# Mutating a minibinder against a DUF6265 family protein

The starting design is a helical, 76-residue minibinder that lies across the strands of a DUF6265 family protein from Taibaiella. The target sequence may represent one domain of that protein.

Starting design: MELEEKDVEKILKNPAFIMVVFEYYLKDDEELRKKAFKLYQEKKLKIPKKELLDILEDNDPEKFKKFIKNLIKKIQ

Target: MKRQLTLCSGIAALLLCSSWLPGKPDPMAKVSWLTGTWESKTSRGSLFEEWLRLNDSTLAGRSYVLHGKDTMVLETIRLCREDREWYYIPVVKDQNEGKPVKFRMINTEGEALVFENPEHDFPQVITYRKTGKDALIAEISGKAKGNARKETFPMKRIAGN

Predicted structure:
Amino acid sequence: MKRQLTLCSGIAALLLCSSWLPGKPDPMAKVSWLTGTWESKTSRGSLFEEWLRLNDSTLAGRSYVLHGKDTMVLETIRLCREDREWYYIPVVKDQNEGKPVKFRMINTEGEALVFENPEHDFPQVITYRKTGKDALIAEISGKAKGNARKETFPMKRIAGN
Amino acid sequence: MELEEKDVEKILKNPAFIMVVFEYYLKDDEELRKKAFKLYQEKKLKIPKKELLDILEDNDPEKFKKFIKNLIKKIQ
Repeated sequence: MKRQLTLCSGIAALLLCSSWLPGKPDPMAKVSWLTGTWESKTSRGSLFEEWLRLNDSTLAGRSYVLHGKDTMVLETIRLCREDREWYYIPVVKDQNEGKPVKFRMINTEGEALVFENPEHDFPQVITYRKTGKDALIAEISGKAKGNARKETFPMKRIAGN
Repeated sequence: MELEEKDVEKILKNPAFIMVVFEYYLKDDEELRKKAFKLYQEKKLKIPKKELLDILEDNDPEKFKKFIKNLIKKIQ
């Protein structure tokens, strides 16, 4: 069979394969699910956490509570990629105190984000575990004064903006 | 990445997010970072929304540093 159909099929298949190759991966794909506003309802009120993407290497985070109309920020966080590693970095309010505290991501597989700093007092481990599209469990854990301690915050995504 | 003007408005209205922007883009110039944040808190540093959006999309710390220095110079 000397039909150009075989050649056309081969060329079309090669072109389709080339055009169907996935584009360059999103460098933020591992953490992008964290973006948005999250609420953990506690007996003393709600704890909120908000994450937004600043650029191709950084999420900006804040945890806060509400007092009437007022927002009280508890923590400000930089979650960023540096030298092929991910870091969870609380933002230091007073820059005269020395080195920033960094928690390095230690998991490379699965849906959980696990950050560790063994030199920190408490926590030494911070975990965000995705449990659904609009659900996560945040956890802080480690040793406090020699005793194992863990605090868990189930969170639901709420309307952002 | 799809930053929108509404995201930049949220950043500009929120000291926590502005602090992260300054920590990231001005990390090599602590004096400029502290001055910029103080002027922001005092509502003297007016950061144009569209220019901030362009700079964040470019993700260029030297461009951001120059932008902030120019804004501060205009305050005098």

Binder helix 2 sets Phe17 among target Glu50, Leu52, Ala60, Gly61 and Arg62, with binder Val20 nearby. Helix 1 contributes Lys10 and Ile11, while binder Tyr24, Tyr25 and Asn59 hydrogen-bond to target Asn55 or Ser57. All structures and outcomes here come from computation, with none measured by experiment.

Each mutant changes the binder and is compared with the baseline, the best design so far.

## Mutant 1

Problem: What does alanine 16 to phenylalanine do in helix 2?

Solution: It is predicted to be strongly deleterious. Ala16 rests against target Arg62 and Thr76, whereas the mutant cannot be placed reliably on the target. A ring probably needs more room than this site offers.

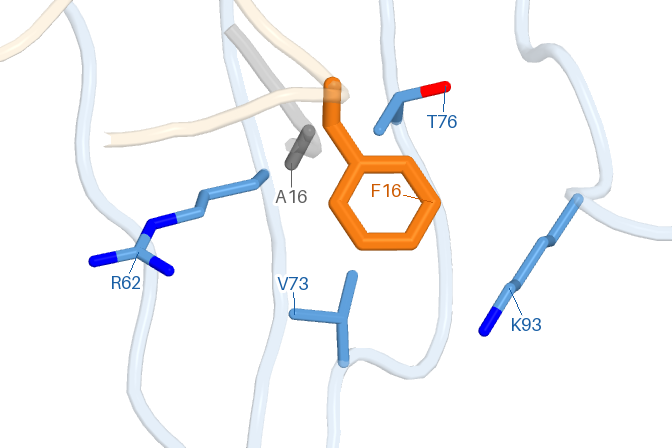
Alanine 16 to phenylalanine, with the old side chain gray, the new one orange, and target Arg62, Val73, Thr76 and Lys93 blue. Each close-up shows one of several predicted models, with close polar atoms joined by dashes; the description keeps to bonds found in a majority of the models.

## Mutant 2

Problem: How does phenylalanine 17 to tryptophan (helix 2) fare with lysine 34 to glutamine (helix 3)?

Solution: The pair ranks far worse. Trp17 keeps most of the old ring's neighbors but loses target Leu52, and binder Ala16 leaves target Arg62. Gln34 gives up the hydrogen bond to target Asn96. Either mutation could be responsible.

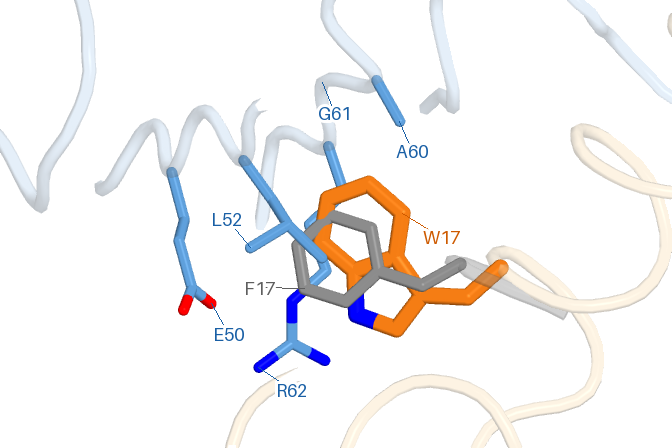
Phenylalanine 17 to tryptophan, with target Glu50, Leu52, Ala60, Gly61 and Arg62.

## Mutant 3

Problem: What follows from methionine 19 to glutamate (helix 2) plus leucine 53 to lysine (helix 4)?

Solution: This is a better predicted binder, and both mutations enter the baseline. Met19 lay against target Val91, while Glu19 only grazes target Thr76. Binder position 53 has no lasting contact in either form. Elsewhere, binder Val20 takes over from Ala16 on target Thr76, binder Met1 reaches target Asp56, and binder Lys27 is no longer near the like-charged target Arg78. Charged side chains may suit these peripheral positions, but neither mutation is tested alone.

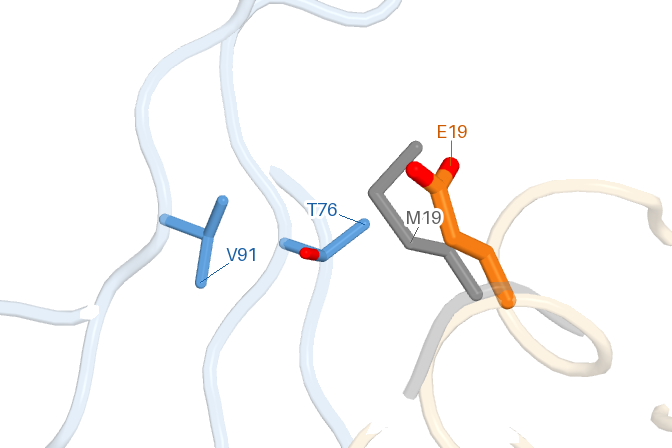
Methionine 19 to glutamate, with target Thr76 and Val91.

## Mutant 4

Problem: What about two loop mutations, methionine 1 to isoleucine and asparagine 59 to arginine?

Solution: Together they rank worse. Ile1 keeps target Arg53 and trades Asn55 and Asp56 for Asp26. Arg59 gains a salt bridge to target Asp56 and a hydrogen bond to Ser57, but loses the hydrogen bond to Asn55. That loss may outweigh the gains, though Ile1 could also contribute.

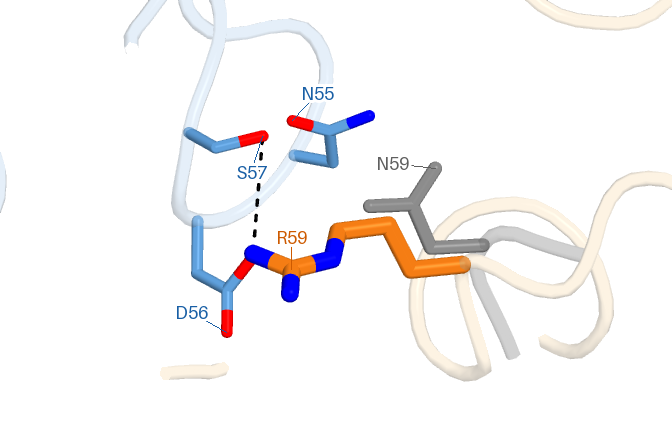
Asparagine 59 to arginine, with target Asn55, Asp56 and Ser57.

## Mutant 5

Problem: How does valine 21 to leucine, in helix 2, compare?

Solution: It is predicted to be beneficial and is carried forward. Both side chains touch target Leu54, and the longer one may fit that hydrophobic surface more closely. Binder Leu56 loses contact with the same target residue, while binder Asn59 gains a hydrogen bond to target Asp56.

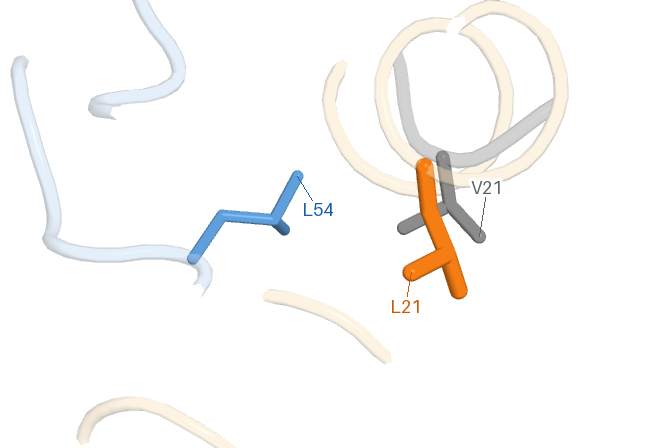
Valine 21 to leucine, with target Leu54.

## Mutant 6

Problem: What is the effect of tyrosine 25 to lysine in helix 2?

Solution: The result is a much poorer predicted binder. Tyr25 hydrogen-bonds to target Asn55, but Lys25 finds no stable partner. The binder shifts, its Met1 leaving target Arg53 and Asp56 and its Asn14 leaving target Arg62. The rigid tyrosine seems to help set the binder's orientation.

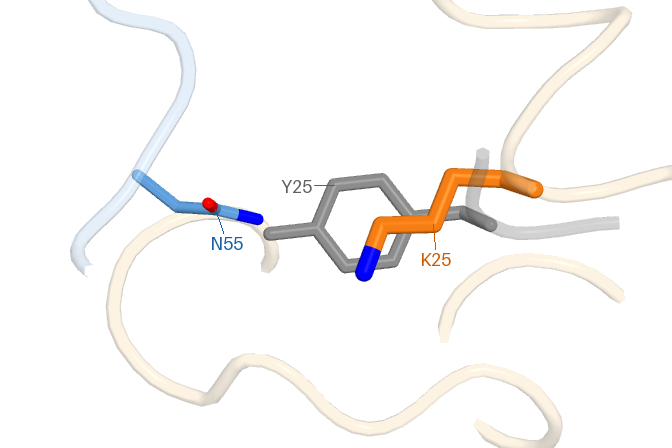
Tyrosine 25 to lysine, with target Asn55.

## Mutant 7

Problem: Where does isoleucine 11 to phenylalanine, in helix 1, rank?

Solution: It ranks far worse. Phe11 retains target Leu52 and Leu54 and adds Arg53 and Ala60. However, binder Tyr24 loses target Cys80, and binder Asn59 loses its hydrogen bond to target Asp56. Extra bulk here may disturb the fit farther along the interface.

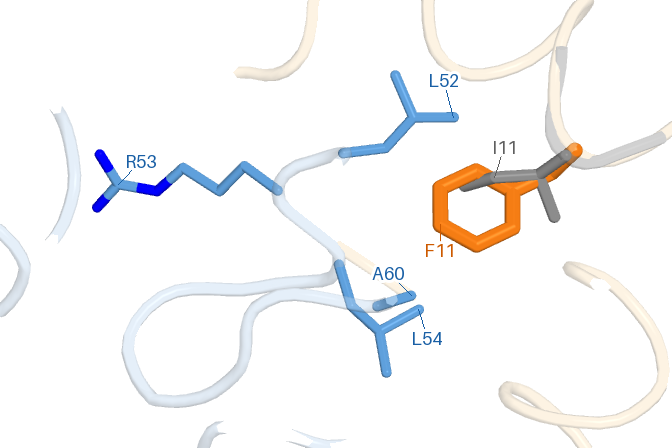
Isoleucine 11 to phenylalanine, with target Leu52, Arg53, Leu54 and Ala60.

## Mutant 8

Problem: What happens with phenylalanine 17 to histidine?

Solution: The prediction is strongly deleterious. His17 hydrogen-bonds to target Glu50 and still touches Leu52, Ala60 and Arg62, but no longer Gly61. Binder Ala16, Val20 and Tyr24 lose target Val73, Thr76 and Arg78, respectively. Alongside the tryptophan mutant, this suggests that both the size and the nonpolar character of phenylalanine matter.

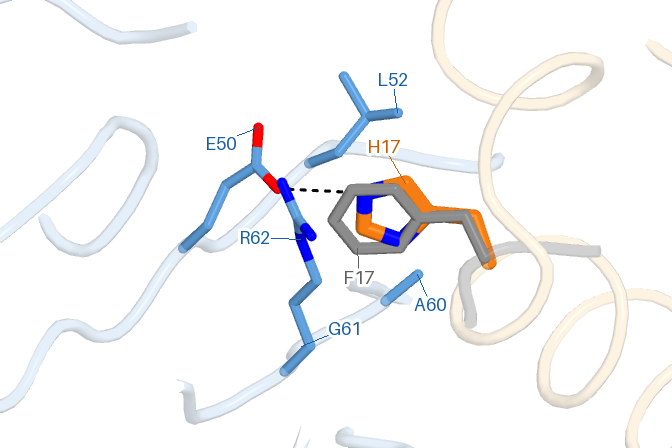
Phenylalanine 17 to histidine, with target Glu50, Leu52, Ala60, Gly61 and Arg62.

## Mutant 9

Problem: How does asparagine 14 to glutamine fare in the loop before helix 2?

Solution: It is predicted to be about neutral, so the baseline keeps Asn14. Both amides lie against target Arg62, and glutamine adds a hydrogen bond to it. That bond may merely replace one made with water.

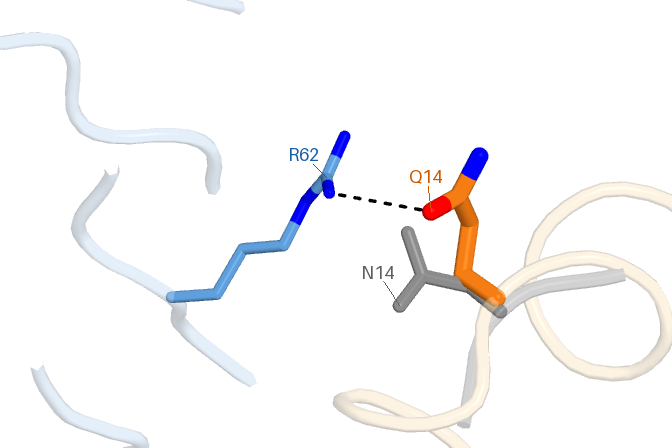
Asparagine 14 to glutamine, with target Arg62.

## Mutant 10

Problem: What do glutamate 23 to arginine and tyrosine 25 to tryptophan do together in helix 2?

Solution: They give a far poorer predicted binder. Arg23 touches target Val91 in place of glutamate's salt bridge to target Arg78. Trp25, lacking tyrosine's hydroxyl, only brushes target Asn55. Binder Tyr24 gains a hydrogen bond to target Thr58, but other packing is lost, including binder Leu21 against target Leu54. Each mutation removes a polar interaction, and their effects cannot be separated.

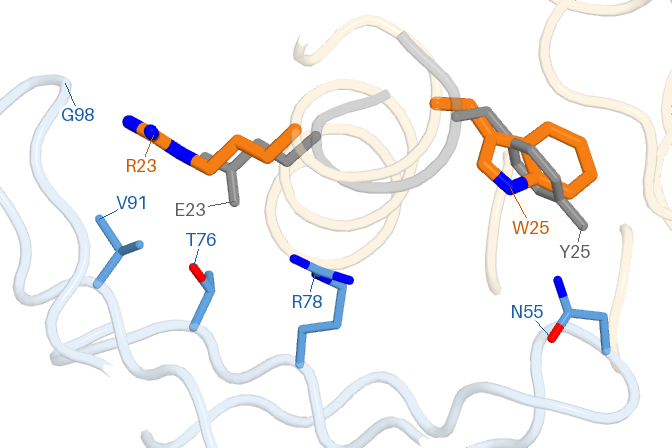
Glutamate 23 to arginine and tyrosine 25 to tryptophan, with target Asn55, Thr76, Arg78, Val91 and Gly98.

## Mutant 11

Problem: What comes of glutamate 5 to arginine (helix 1) with valine 20 to aspartate (helix 2)?

Solution: The mutant ranks far worse, and its position on the target becomes uncertain. Glu5 had no consistent target contact, whereas Val20 sat against target Ala60, Thr76 and Arg78. Burying a charge at position 20 is the likelier cause, though it is not tested separately.

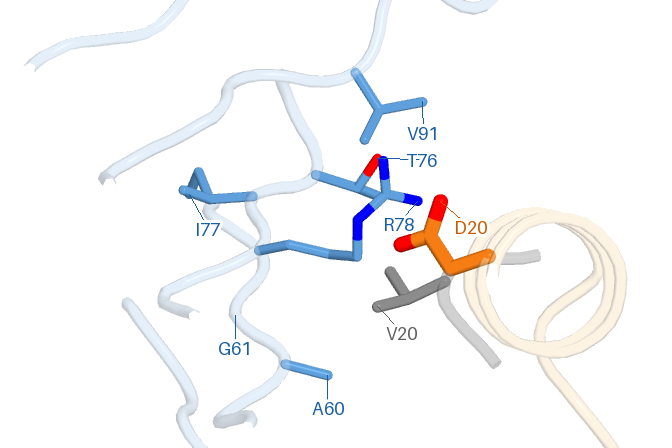
Valine 20 to aspartate, with target Ala60, Gly61, Thr76, Ile77, Arg78 and Val91.

## Mutant 12

Problem: How does isoleucine 11 to tryptophan combine with asparagine 59 to glutamine?

Solution: The combination is predicted to be highly deleterious. Trp11 still meets target Leu52 and Leu54. Gln59 hydrogen-bonds to target Asp56, including its backbone, but drops the bonds to Asn55 and Ser57. As with Phe11, binder Tyr24 loses target Cys80. Crowding at position 11 and the longer amide at 59 are both plausible causes.

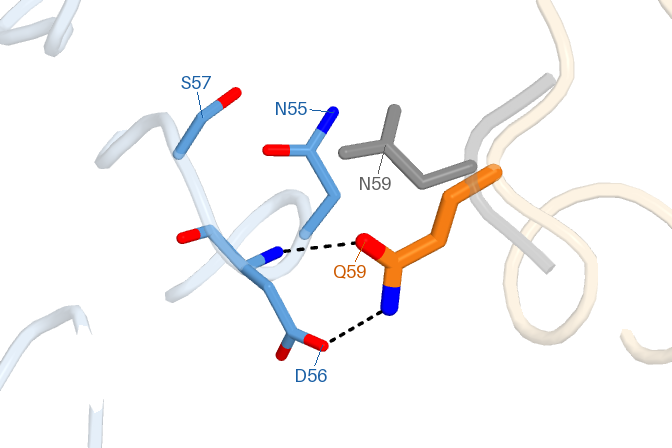
Asparagine 59 to glutamine, with target Asn55, Asp56 and Ser57.

## Mutant 13

Problem: What does aspartate 7 to leucine do in helix 1?

Solution: It makes a much poorer predicted binder. Leu7 settles against target Leu52, which Asp7 hardly reached. Yet binder Met1 loses its contact with target Asp56, binder Asn59 its hydrogen bond there, and binder Tyr24 its contact with target Cys80. These changes do not clearly explain so large a drop.

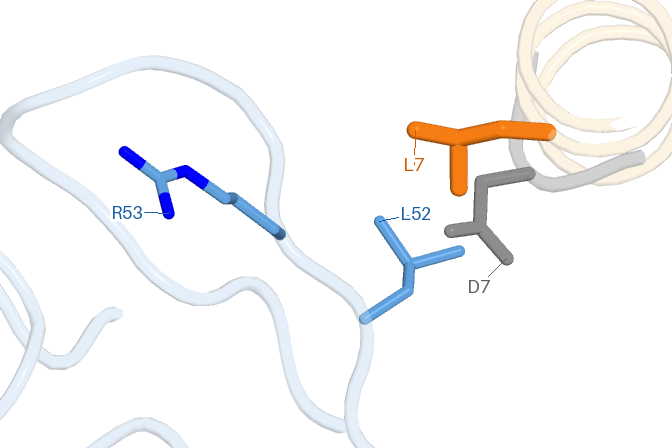
Aspartate 7 to leucine, with target Leu52 and Arg53.

## Mutant 14

Problem: Where does tyrosine 24 to glutamate (helix 2) plus proline 61 to lysine (helix 5) rank?

Solution: It ranks better, and both mutations join the baseline. Like tyrosine, Glu24 lies against target Leu54 and Thr58. It gives up target Cys80 and Ser57, but hydrogen-bonds to Asn55 and Thr58 and forms a salt bridge with Arg78. Binder Glu23 loses its own bridge to that arginine, and binder Lys27 brings a like charge near it. Binder position 61 makes no regular target contact before or after. A carboxylate appears to suit this polar patch, although Lys61 may help indirectly.

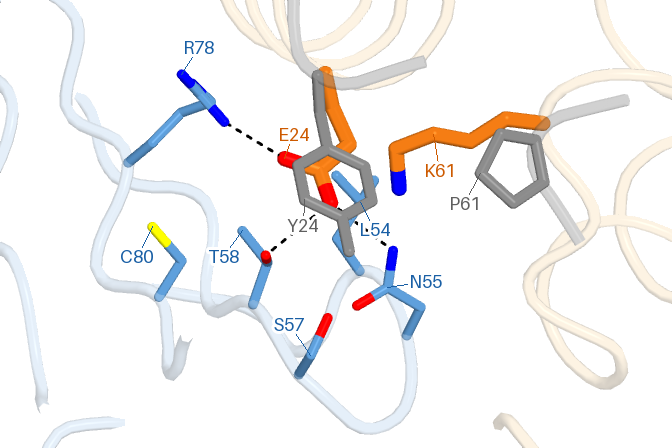
Tyrosine 24 to glutamate and proline 61 to lysine, with target Leu54, Asn55, Ser57, Thr58, Arg78 and Cys80.

## Mutant 15

Problem: What is the effect of tyrosine 25 to asparagine?

Solution: It is predicted to be deleterious. Target Asn55 loses its hydrogen bonds from both binder position 25 and binder Glu24. Asparagine can form such bonds but is probably too short to reach, consistent with a site that depends on tyrosine's geometry.

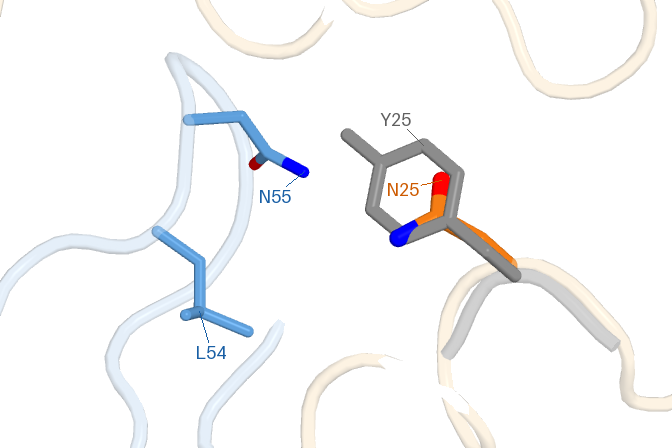
Tyrosine 25 to asparagine, with target Leu54 and Asn55.

## Mutant 16

Problem: How does asparagine 59 to leucine compare?

Solution: This mutant ranks worse. Leu59 still touches target Asn55, but its nonpolar side chain cannot keep the hydrogen bonds to Asn55, Asp56 and Ser57. Binder Glu24 also loses its bond to target Asn55. Every replacement tried at position 59 forfeits the Asn55 hydrogen bond, suggesting that the short amide fits this spot.

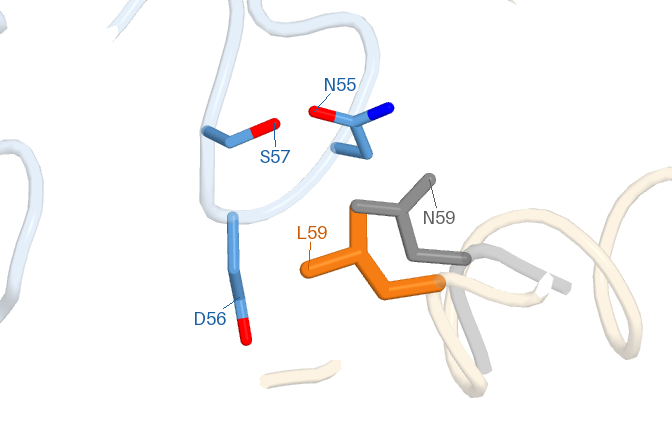
Asparagine 59 to leucine, with target Asn55, Asp56 and Ser57.

## What does this target want from a binder?

Mutant 14 is the best design overall and ranks far better than the start, with a confidently predicted interface. It carries Glu19, Leu21, Glu24, Lys53 and Lys61.

Final design: MELEEKDVEKILKNPAFIEVLFEEYLKDDEELRKKAFKLYQEKKLKIPKKELKDILEDNDKEKFKKFIKNLIKKIQ

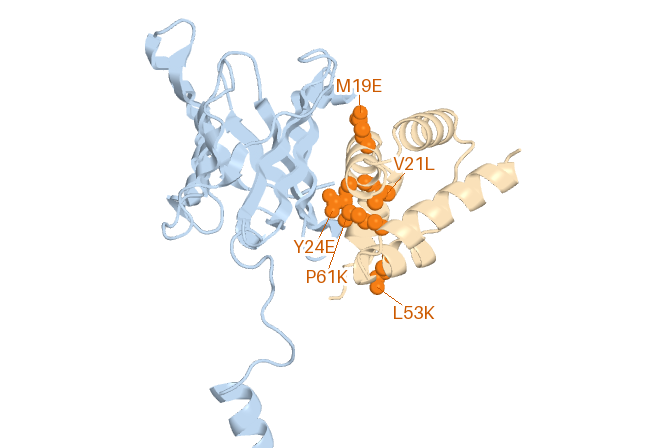
The final complex, with the target pale blue, the binder pale orange and the side chains that differ from the start as orange spheres.

The predictions favor a closely fitted nonpolar center on the binder: phenylalanine at 17 over target Leu52, Ala60 and Gly61, a small residue at 16, valine at 20 and isoleucine at 11. Leucine is preferred to valine at 21, although its contact with target Leu54 is not evident in the final complex.

Around that center, they favor polar groups of suitable reach. Binder Tyr25 and Asn59 hydrogen-bond to target Asn55, binder Glu24 engages target Asn55, Thr58 and Arg78, and binder Lys10 pairs with target Glu50. Position 14 accepts either amide, and positions 19, 53 and 61 accommodate charge.

The predictions argue against aromatic bulk at binder positions 11 and 16, leucine at 7, and the replacements tried for Phe17, Tyr25 and Asn59. Aspartate at 20 and arginine at 23 also look unfavorable, though each appears only in a double mutant. Several poorer mutants gain contacts locally while losing others, so a new contact is best judged by what happens across the whole interface.